# Side-chain swaps in a minibinder against mycobacteriophage D29 Gp61

The starting design was an 85-residue helical minibinder modelled against Gp61 of mycobacteriophage D29, or possibly one domain of that protein.

Target: MNRVAVIGNTNWQNKRKVQETLQMLKKKFGEELIVVGAGGNEGANSMVRKYALEFAIQYEEYNPSFSGYNMYSAMPESYYGKSYHFSQLHHRMKLIAERCDYMMILTNEMQLDPVLQTAWTKTKKLNKPVVILG

Starting binder: MTEEEKLIREIISELKTLKEKLKNGGDFEEIEKSVADSVYKSYDFENDEFDNQEVENDEDLIKRIDIAIDYLKKEVKKELEKAEQ

Here is the predicted structure of the unmutated complex.
């Protein structure tokens, strides 16, 4: 199996680029492809989930842990304002970097946001290929 | 000094600055986010006490910052030992 993490910005709008990336990966790896996503309801990560499922690509998702604060799961993260929520966004990226064989980061920004920077840095330190698409 | 040691010392300095800002009435949510962003600049930062601590007030956040600083000081010692070998 070949695990390719595909993650990106919450402000990513280019759904065609996500579709093309996933179709290219499916063509390259076939039935051995697993896409590893970061979850969420916005931007690139949401699109990755949507199109991986639409293209019948095997898909694994790593969501941030909200254990002590999940009893009010309908509330947005900003409602609680608690730092372990921010920390879990970073921690999830370390888990993705450990799980994947390759990483692709979708961003139209010159600098990676801190959470994506965590993913990039960990993947590089694990000597795994990582590319930035934009 | 190694690049890793330099980075860790920079993070410790940032955390100390954030702690002082919090004590002087700085915005809790902004500082909480900045603490998380700062510690994860270190690729091998891993501390369950830090990650699992519930933080509901300034005192909790100060404690969390101190946990991170103490951990990172130990990482500086490890980098110094590697430089000797």
């Amino acid at each position: 199996m070949n695990r390719v993490a595909v993650i990106g910005n919450t402000n990513w709008q280019n759904k065609r680029k996500v579709q093309e990336t996933l179709q290219m990966l499916k063509k390259k790896f076939g039935e051995e492809l697993i896409v590893v996503g970061a979850g969420g309801n916005e931007g690139a990560n949401s699109m990755v989930r949507k199109y991986a499922l639409e293209f019948a690509i095997q898909y694994e998702e790593y969501n941030p842990s909200f254990s002590g604060y999940n009893m009010y799961s309908a509330m947005p993260e900003s409602y609680y304002g608690k730092s372990y929520h921010f920390s879990q966004l970073h921690h999830r990226m370390k888990l993705i970097a450990e799980r994947c064989d390759y990483m692709m980061i979708l961003t139209n920004e010159m600098q990676l946001d801190p959470v994506l920077q965590t993913a990039w840095t960990k993947t590089k330190k694990l000597n795994k290929p990582v590319v930035i698409l934009g | 000094m190694t690049e890793e040691e330099k980075l860790i010392r920079e993070i410790i300095s940032e955390l100390k600055t954030l702690k002082e800002k919090l004590k002087n009435g700085g915005d809790f949510e902004e500082i909480e986010k900045s603490v998380a962003d700062s510690v994860y600049k270190s690729y091998d930062f891993e501390n369950d006490e830090f990650d699992n601590q519930e933080v509901e007030n300034d005192e909790d956040l100060i404690k969390r910052i101190d946990i991170a600083i103490d951990y990172l000081k130990k990482e500086v010692k490890k980098e110094l030992e590697k430089a000797e070998q």

All structures and binding effects here were computed, not measured, and may be mistaken.

The binder's second helix lay along the target, with E29, E32, K33 and A36 gathered around target F86. Binder D37 hydrogen-bonded to target H90, and binder Y40 rested against target S87, H90 and K94. Beyond that helix, binder Y43, F45 and D51 met target K125, K94 and Q88, respectively. Each mutant was compared with the reference, the best design up to that point.

## Y40->Q

Y40->Q was predicted to destabilize the complex. The tyrosine had lain against target S87, H90 and K94, whereas the glutamine mutant could not be placed reliably. A flexible amide probably could not replace the broad aromatic surface.

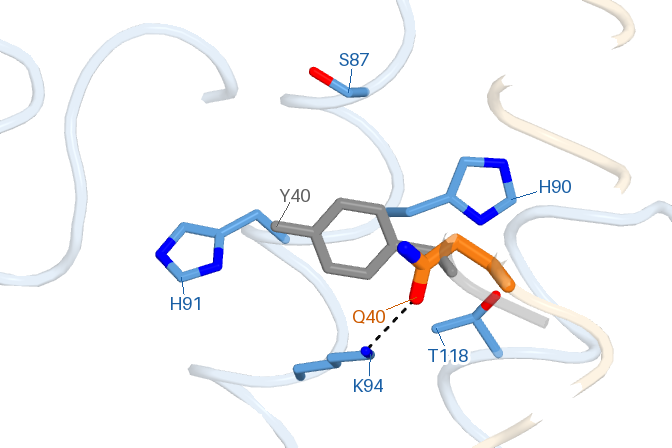
Y40->Q near target S87, H90, H91 and K94, with the old side chain gray, the new one orange and target residues blue. The close-ups each come from a single predicted structure, whose polar contacts are dashed; only those that persist from model to model count as bonds in the text.

## S42->H

S42->H was predicted to stabilize the complex greatly, and became the reference. The loop serine had made no lasting target contact, but histidine reached target Q117. Binder Y40 gained packing and a hydrogen bond with target H91, and binder K41 settled against target P114, while Y43 left target K125 and D51 lost its backbone hydrogen bond with target Q88. The larger side chain may have helped reseat this whole stretch.

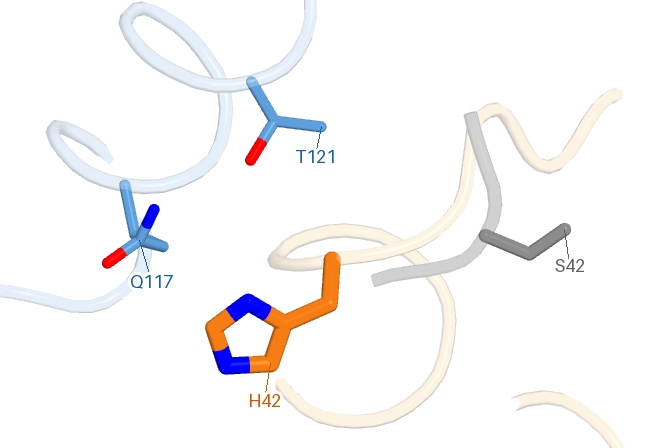
S42->H beside target Q117 and T121, with the old binder laid onto the new pose.

## D44->E

Lengthening the loop aspartate with D44->E was predicted to destabilize the complex. D44 had formed salt bridges with target K94, K122 and K125. Glutamate only grazed K94, and the binder shifted. Since the charge was unchanged, this lysine cluster seemed sensitive to the carboxylate's exact position.

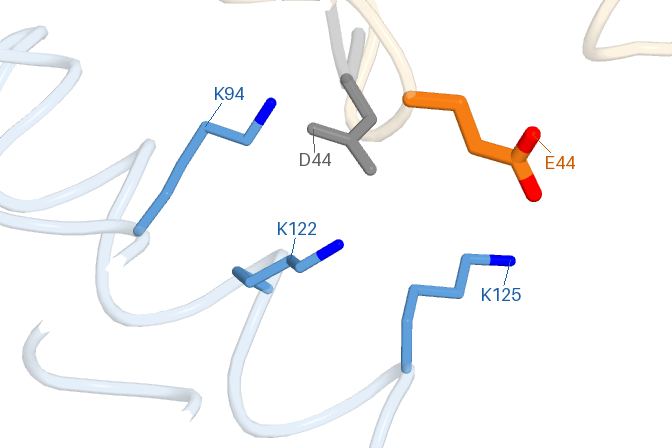
D44->E with target K94, K122 and K125.

## E29->G + F45->Y

A large destabilization was predicted for E29->G + F45->Y. Glycine gave up most of the glutamate's contact with target F86, and generally makes helices less stable. Tyrosine kept the backbone hydrogen bond to target K94, but binder Y40 and D51 lost their hydrogen bonds to target H91. This mutant alone could not separate the two swaps.

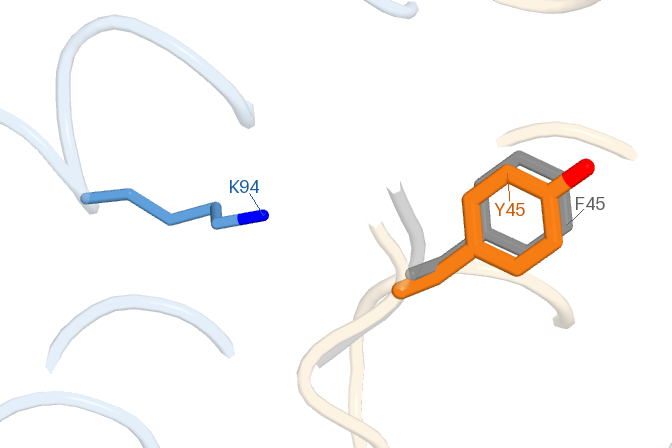
F45->Y beside target K94.

## H42->F + D51->E

H42->F + D51->E left predicted stability about the same, so the reference stayed. Phenylalanine lost the histidine's contact with target Q117, and glutamate hydrogen-bonded to target S87 and Q88 instead of H91. In the shifted pose, binder Y40 lost its bond to target H91 but met T118. Gains and losses may have cancelled.

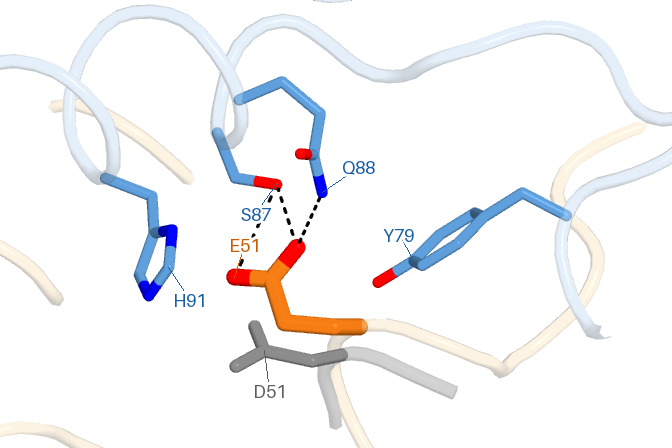
D51->E among target Y79, S87, Q88 and H91.

## F45->Y

On its own, F45->Y was predicted to destabilize the complex. The backbone hydrogen bond to target K94 survived, so the contacts did not explain the cost of the added hydroxyl. The loss was smaller than with E29->G alongside, suggesting that the glycine had also done harm.

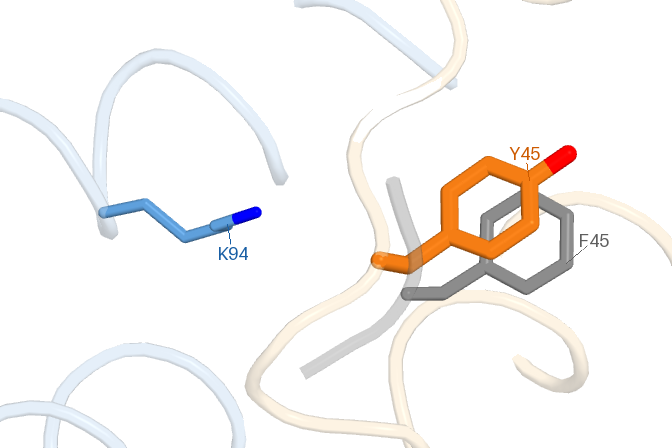
F45->Y next to target K94.

## E32->G + D51->Y

The mutant E32->G + D51->Y was predicted to destabilize the complex severely, and had no dependable pose. E32 had hydrogen-bonded to target S83 and leaned on F86, while D51 had bonded to target H91. Either stripping a helix side chain or introducing a bulky ring could have been responsible.

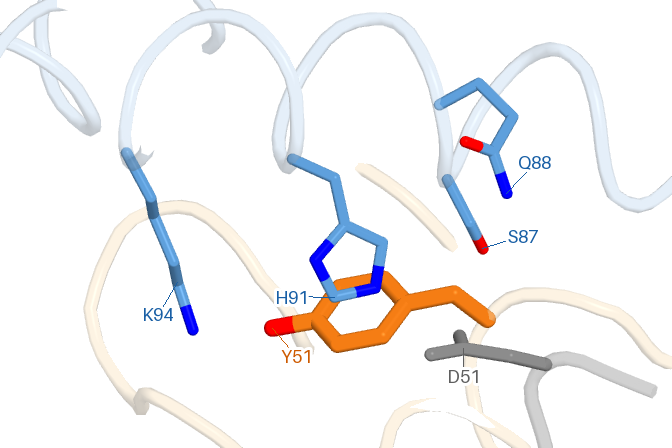
D51->Y near target S87, Q88, H91 and K94, with the mutant laid onto the earlier design's pose.

## D44->G

With D44->G, the complex was predicted to be strongly destabilized. The salt bridges to target K94, K122 and K125 vanished, and binder K41 slid away from target P114 and Q117. Together with the glutamate mutant, this suggested that the site needed both negative charge and aspartate's short reach.

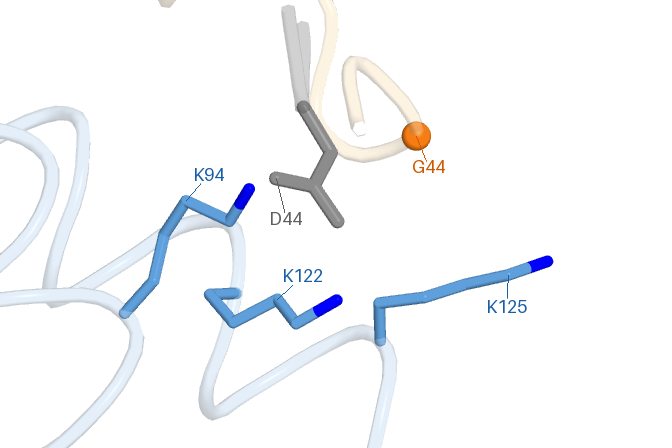
D44->G with target K94, K122 and K125.

## D37->E

D37->E was predicted to destabilize the complex sharply. Aspartate had hydrogen-bonded to target H90 while sitting against P114, but glutamate left the binder's placement uncertain. There may have been no room for an extra methylene between the helix and the target.

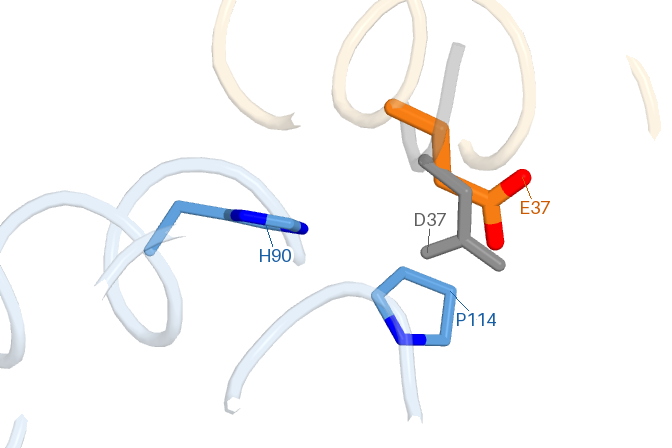
D37->E between target H90 and P114.

## F50->M

Swapping a ring in the third helix for a flexible chain, F50->M, brought a large predicted destabilization. F50 had only brushed target S87, and methionine made no persistent contact. The pose moved, and binder Y40 left target H91, although D51 gained a salt bridge with target K94. The ring may have supported the binder's own shape.

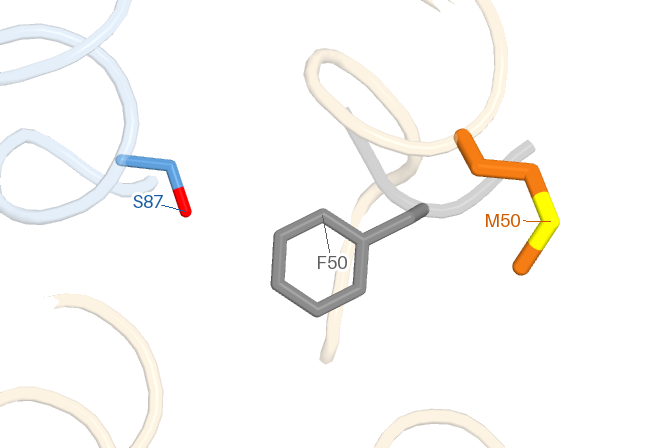
F50->M near target S87.

## E46->D

E46->D was predicted to destabilize the complex. The loop glutamate had formed a salt bridge with target K94, which the shorter aspartate hardly reached. The binder also shifted, breaking Y40's hydrogen bond to target H91 and K41's packing against P114 and Q117. That wider rearrangement may have mattered more than the salt bridge.

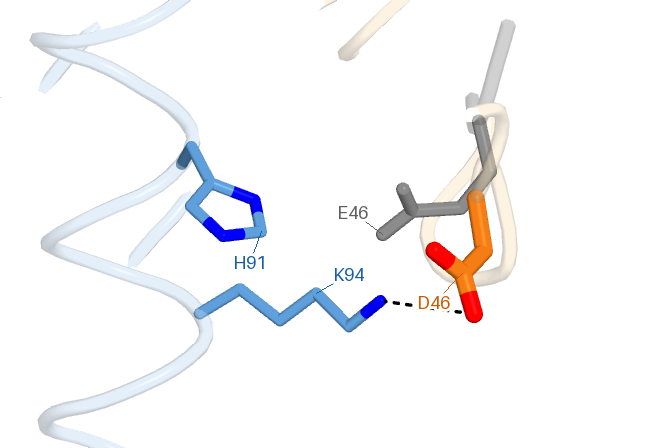
E46->D near target H91 and K94.

## K41->T + E46->T

Destabilization was also predicted for K41->T + E46->T. T41 preserved the lysine's contacts with target P114, Q117 and T121. T46 could not form a salt bridge with target K94, and binder Y40 lost hold of target H91. The visible losses pointed toward position 46, but neither swap was tested alone.

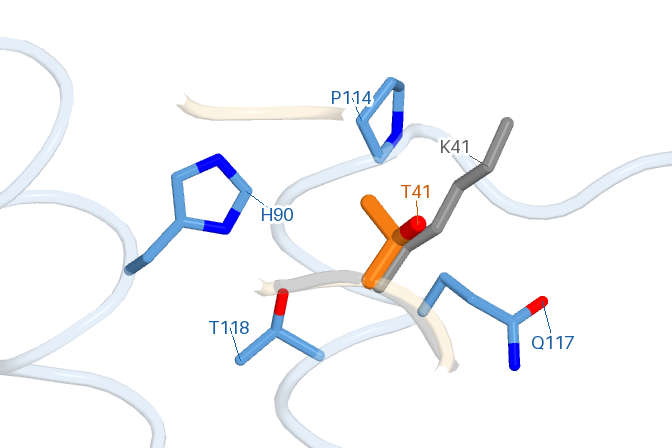
K41->T among target H90, P114, Q117 and T118.

## E32->D + E54->P

E32->D + E54->P was predicted to stabilize the complex, and both swaps entered the reference. Aspartate stayed against target F86 but gave up the hydrogen bonds to S83. Position 54, in a loop, made no regular target contact before or after. Proline may have stiffened that loop, but the contacts did not explain the gain or show which swap supplied it.

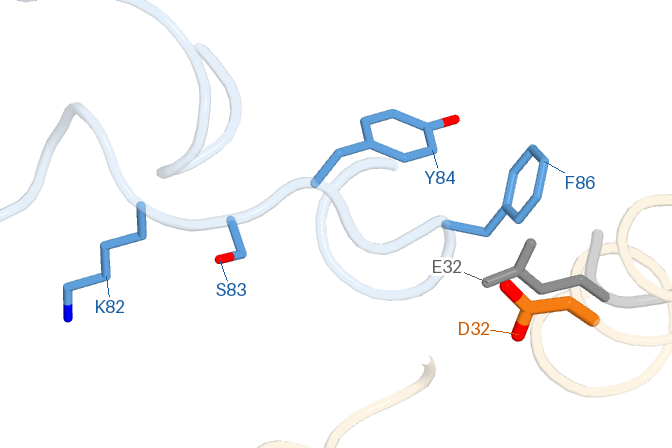
E32->D beside target K82, S83, Y84 and F86.

## Y43->F

Removing a hydroxyl with Y43->F was predicted to destabilize the complex greatly. Both rings merely skimmed target T121, and binder F28 and E29 even gained contact with target Y79. These contacts offered no explanation, though the hydroxyl might have served a purpose within the binder.

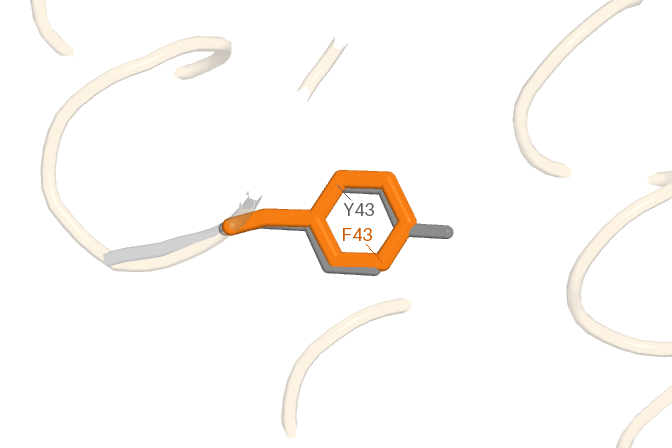
Y43->F, with the old binder laid onto the new pose and no target residue close enough to draw.

## S38->A

S38->A was predicted to stabilize the complex and was carried forward. Neither side chain engaged the target consistently, but alanine favors helices and may have steadied the second one. Along that helix, F28 and E29 came against target Y79, and E29 formed a salt bridge with target K82. Binder E46 lost its salt bridge to target K94, so that pairing appeared dispensable.

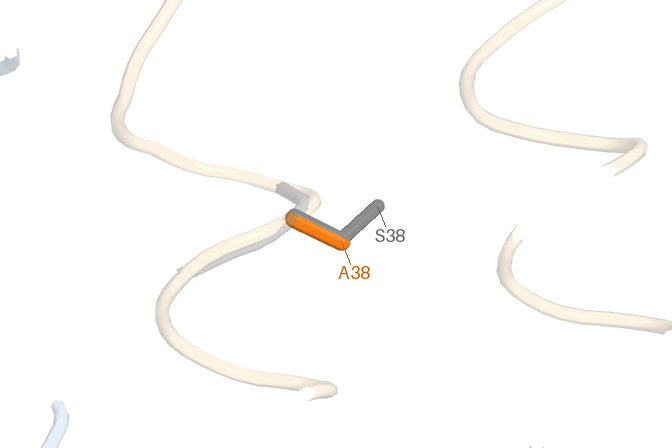
S38->A, with the old binder laid onto the new pose and no target residue near enough to draw.

## H42->Q + D51->S

For H42->Q + D51->S, the prediction was a steep destabilization. Glutamine touched target Q117 and T121 only lightly, where histidine had packed against Q117. Serine kept a hydrogen bond to target H91 but lost the aspartate's packing and charge. Either change could have loosened the fit.

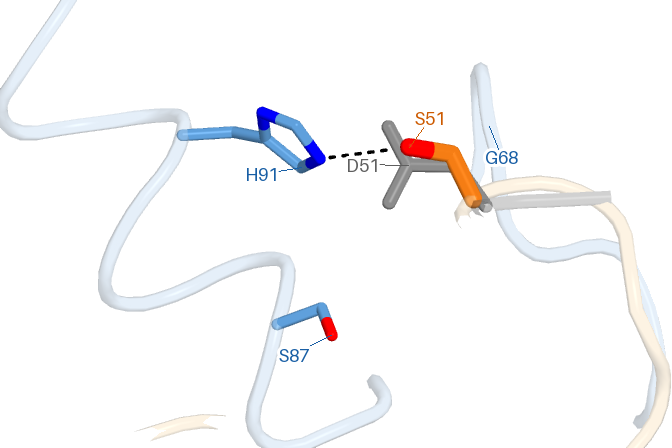
D51->S near target G68, S87 and H91.

## The final design

The best design combined E32->D, S38->A, S42->H and E54->P. It had a confidently modelled interface and was predicted to form a far more stable complex than the starting design.

Final binder: MTEEEKLIREIISELKTLKEKLKNGGDFEEIDKSVADAVYKHYDFENDEFDNQPVENDEDLIKRIDIAIDYLKKEVKKELEKAEQ

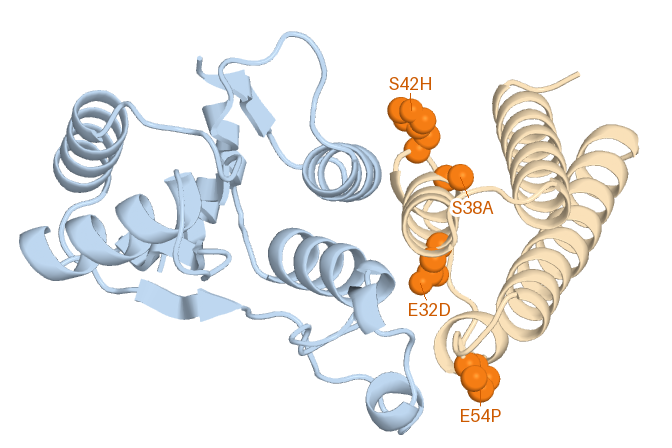
The final complex, with the target pale blue, the binder pale orange and side chains that differ from the start as orange spheres.

## What this target wants from a binder

The predictions favored a helix spanning the target from Y79 and F86 to H90 and P114. Binder F28, E29, D32, K33 and A36 covered the aromatic end, with E29 also pairing with target K82. In the middle, the models preferred a short aspartate at binder position 37 for target H90, and tyrosine at 40 against target H90, H91 and K94.

In the following loop, they favored histidine at 42 beside target Q117 and aspartate at 44 among target K94, K122 and K125. Binder D51 met target H91, though its role was never isolated. With little direct side-chain contact, alanine at 38, tyrosine at 43 and phenylalanine at 45 and 50 were still preferred, and glutamate outperformed aspartate at 46.

The predictions argued against lengthening D37 or D44, removing the charge at 44, replacing the rings at 40 or 50 with flexible chains and, less certainly, putting glycine in the contact helix. Even adding or removing one hydroxyl on the loop's aromatic residues carried a predicted cost.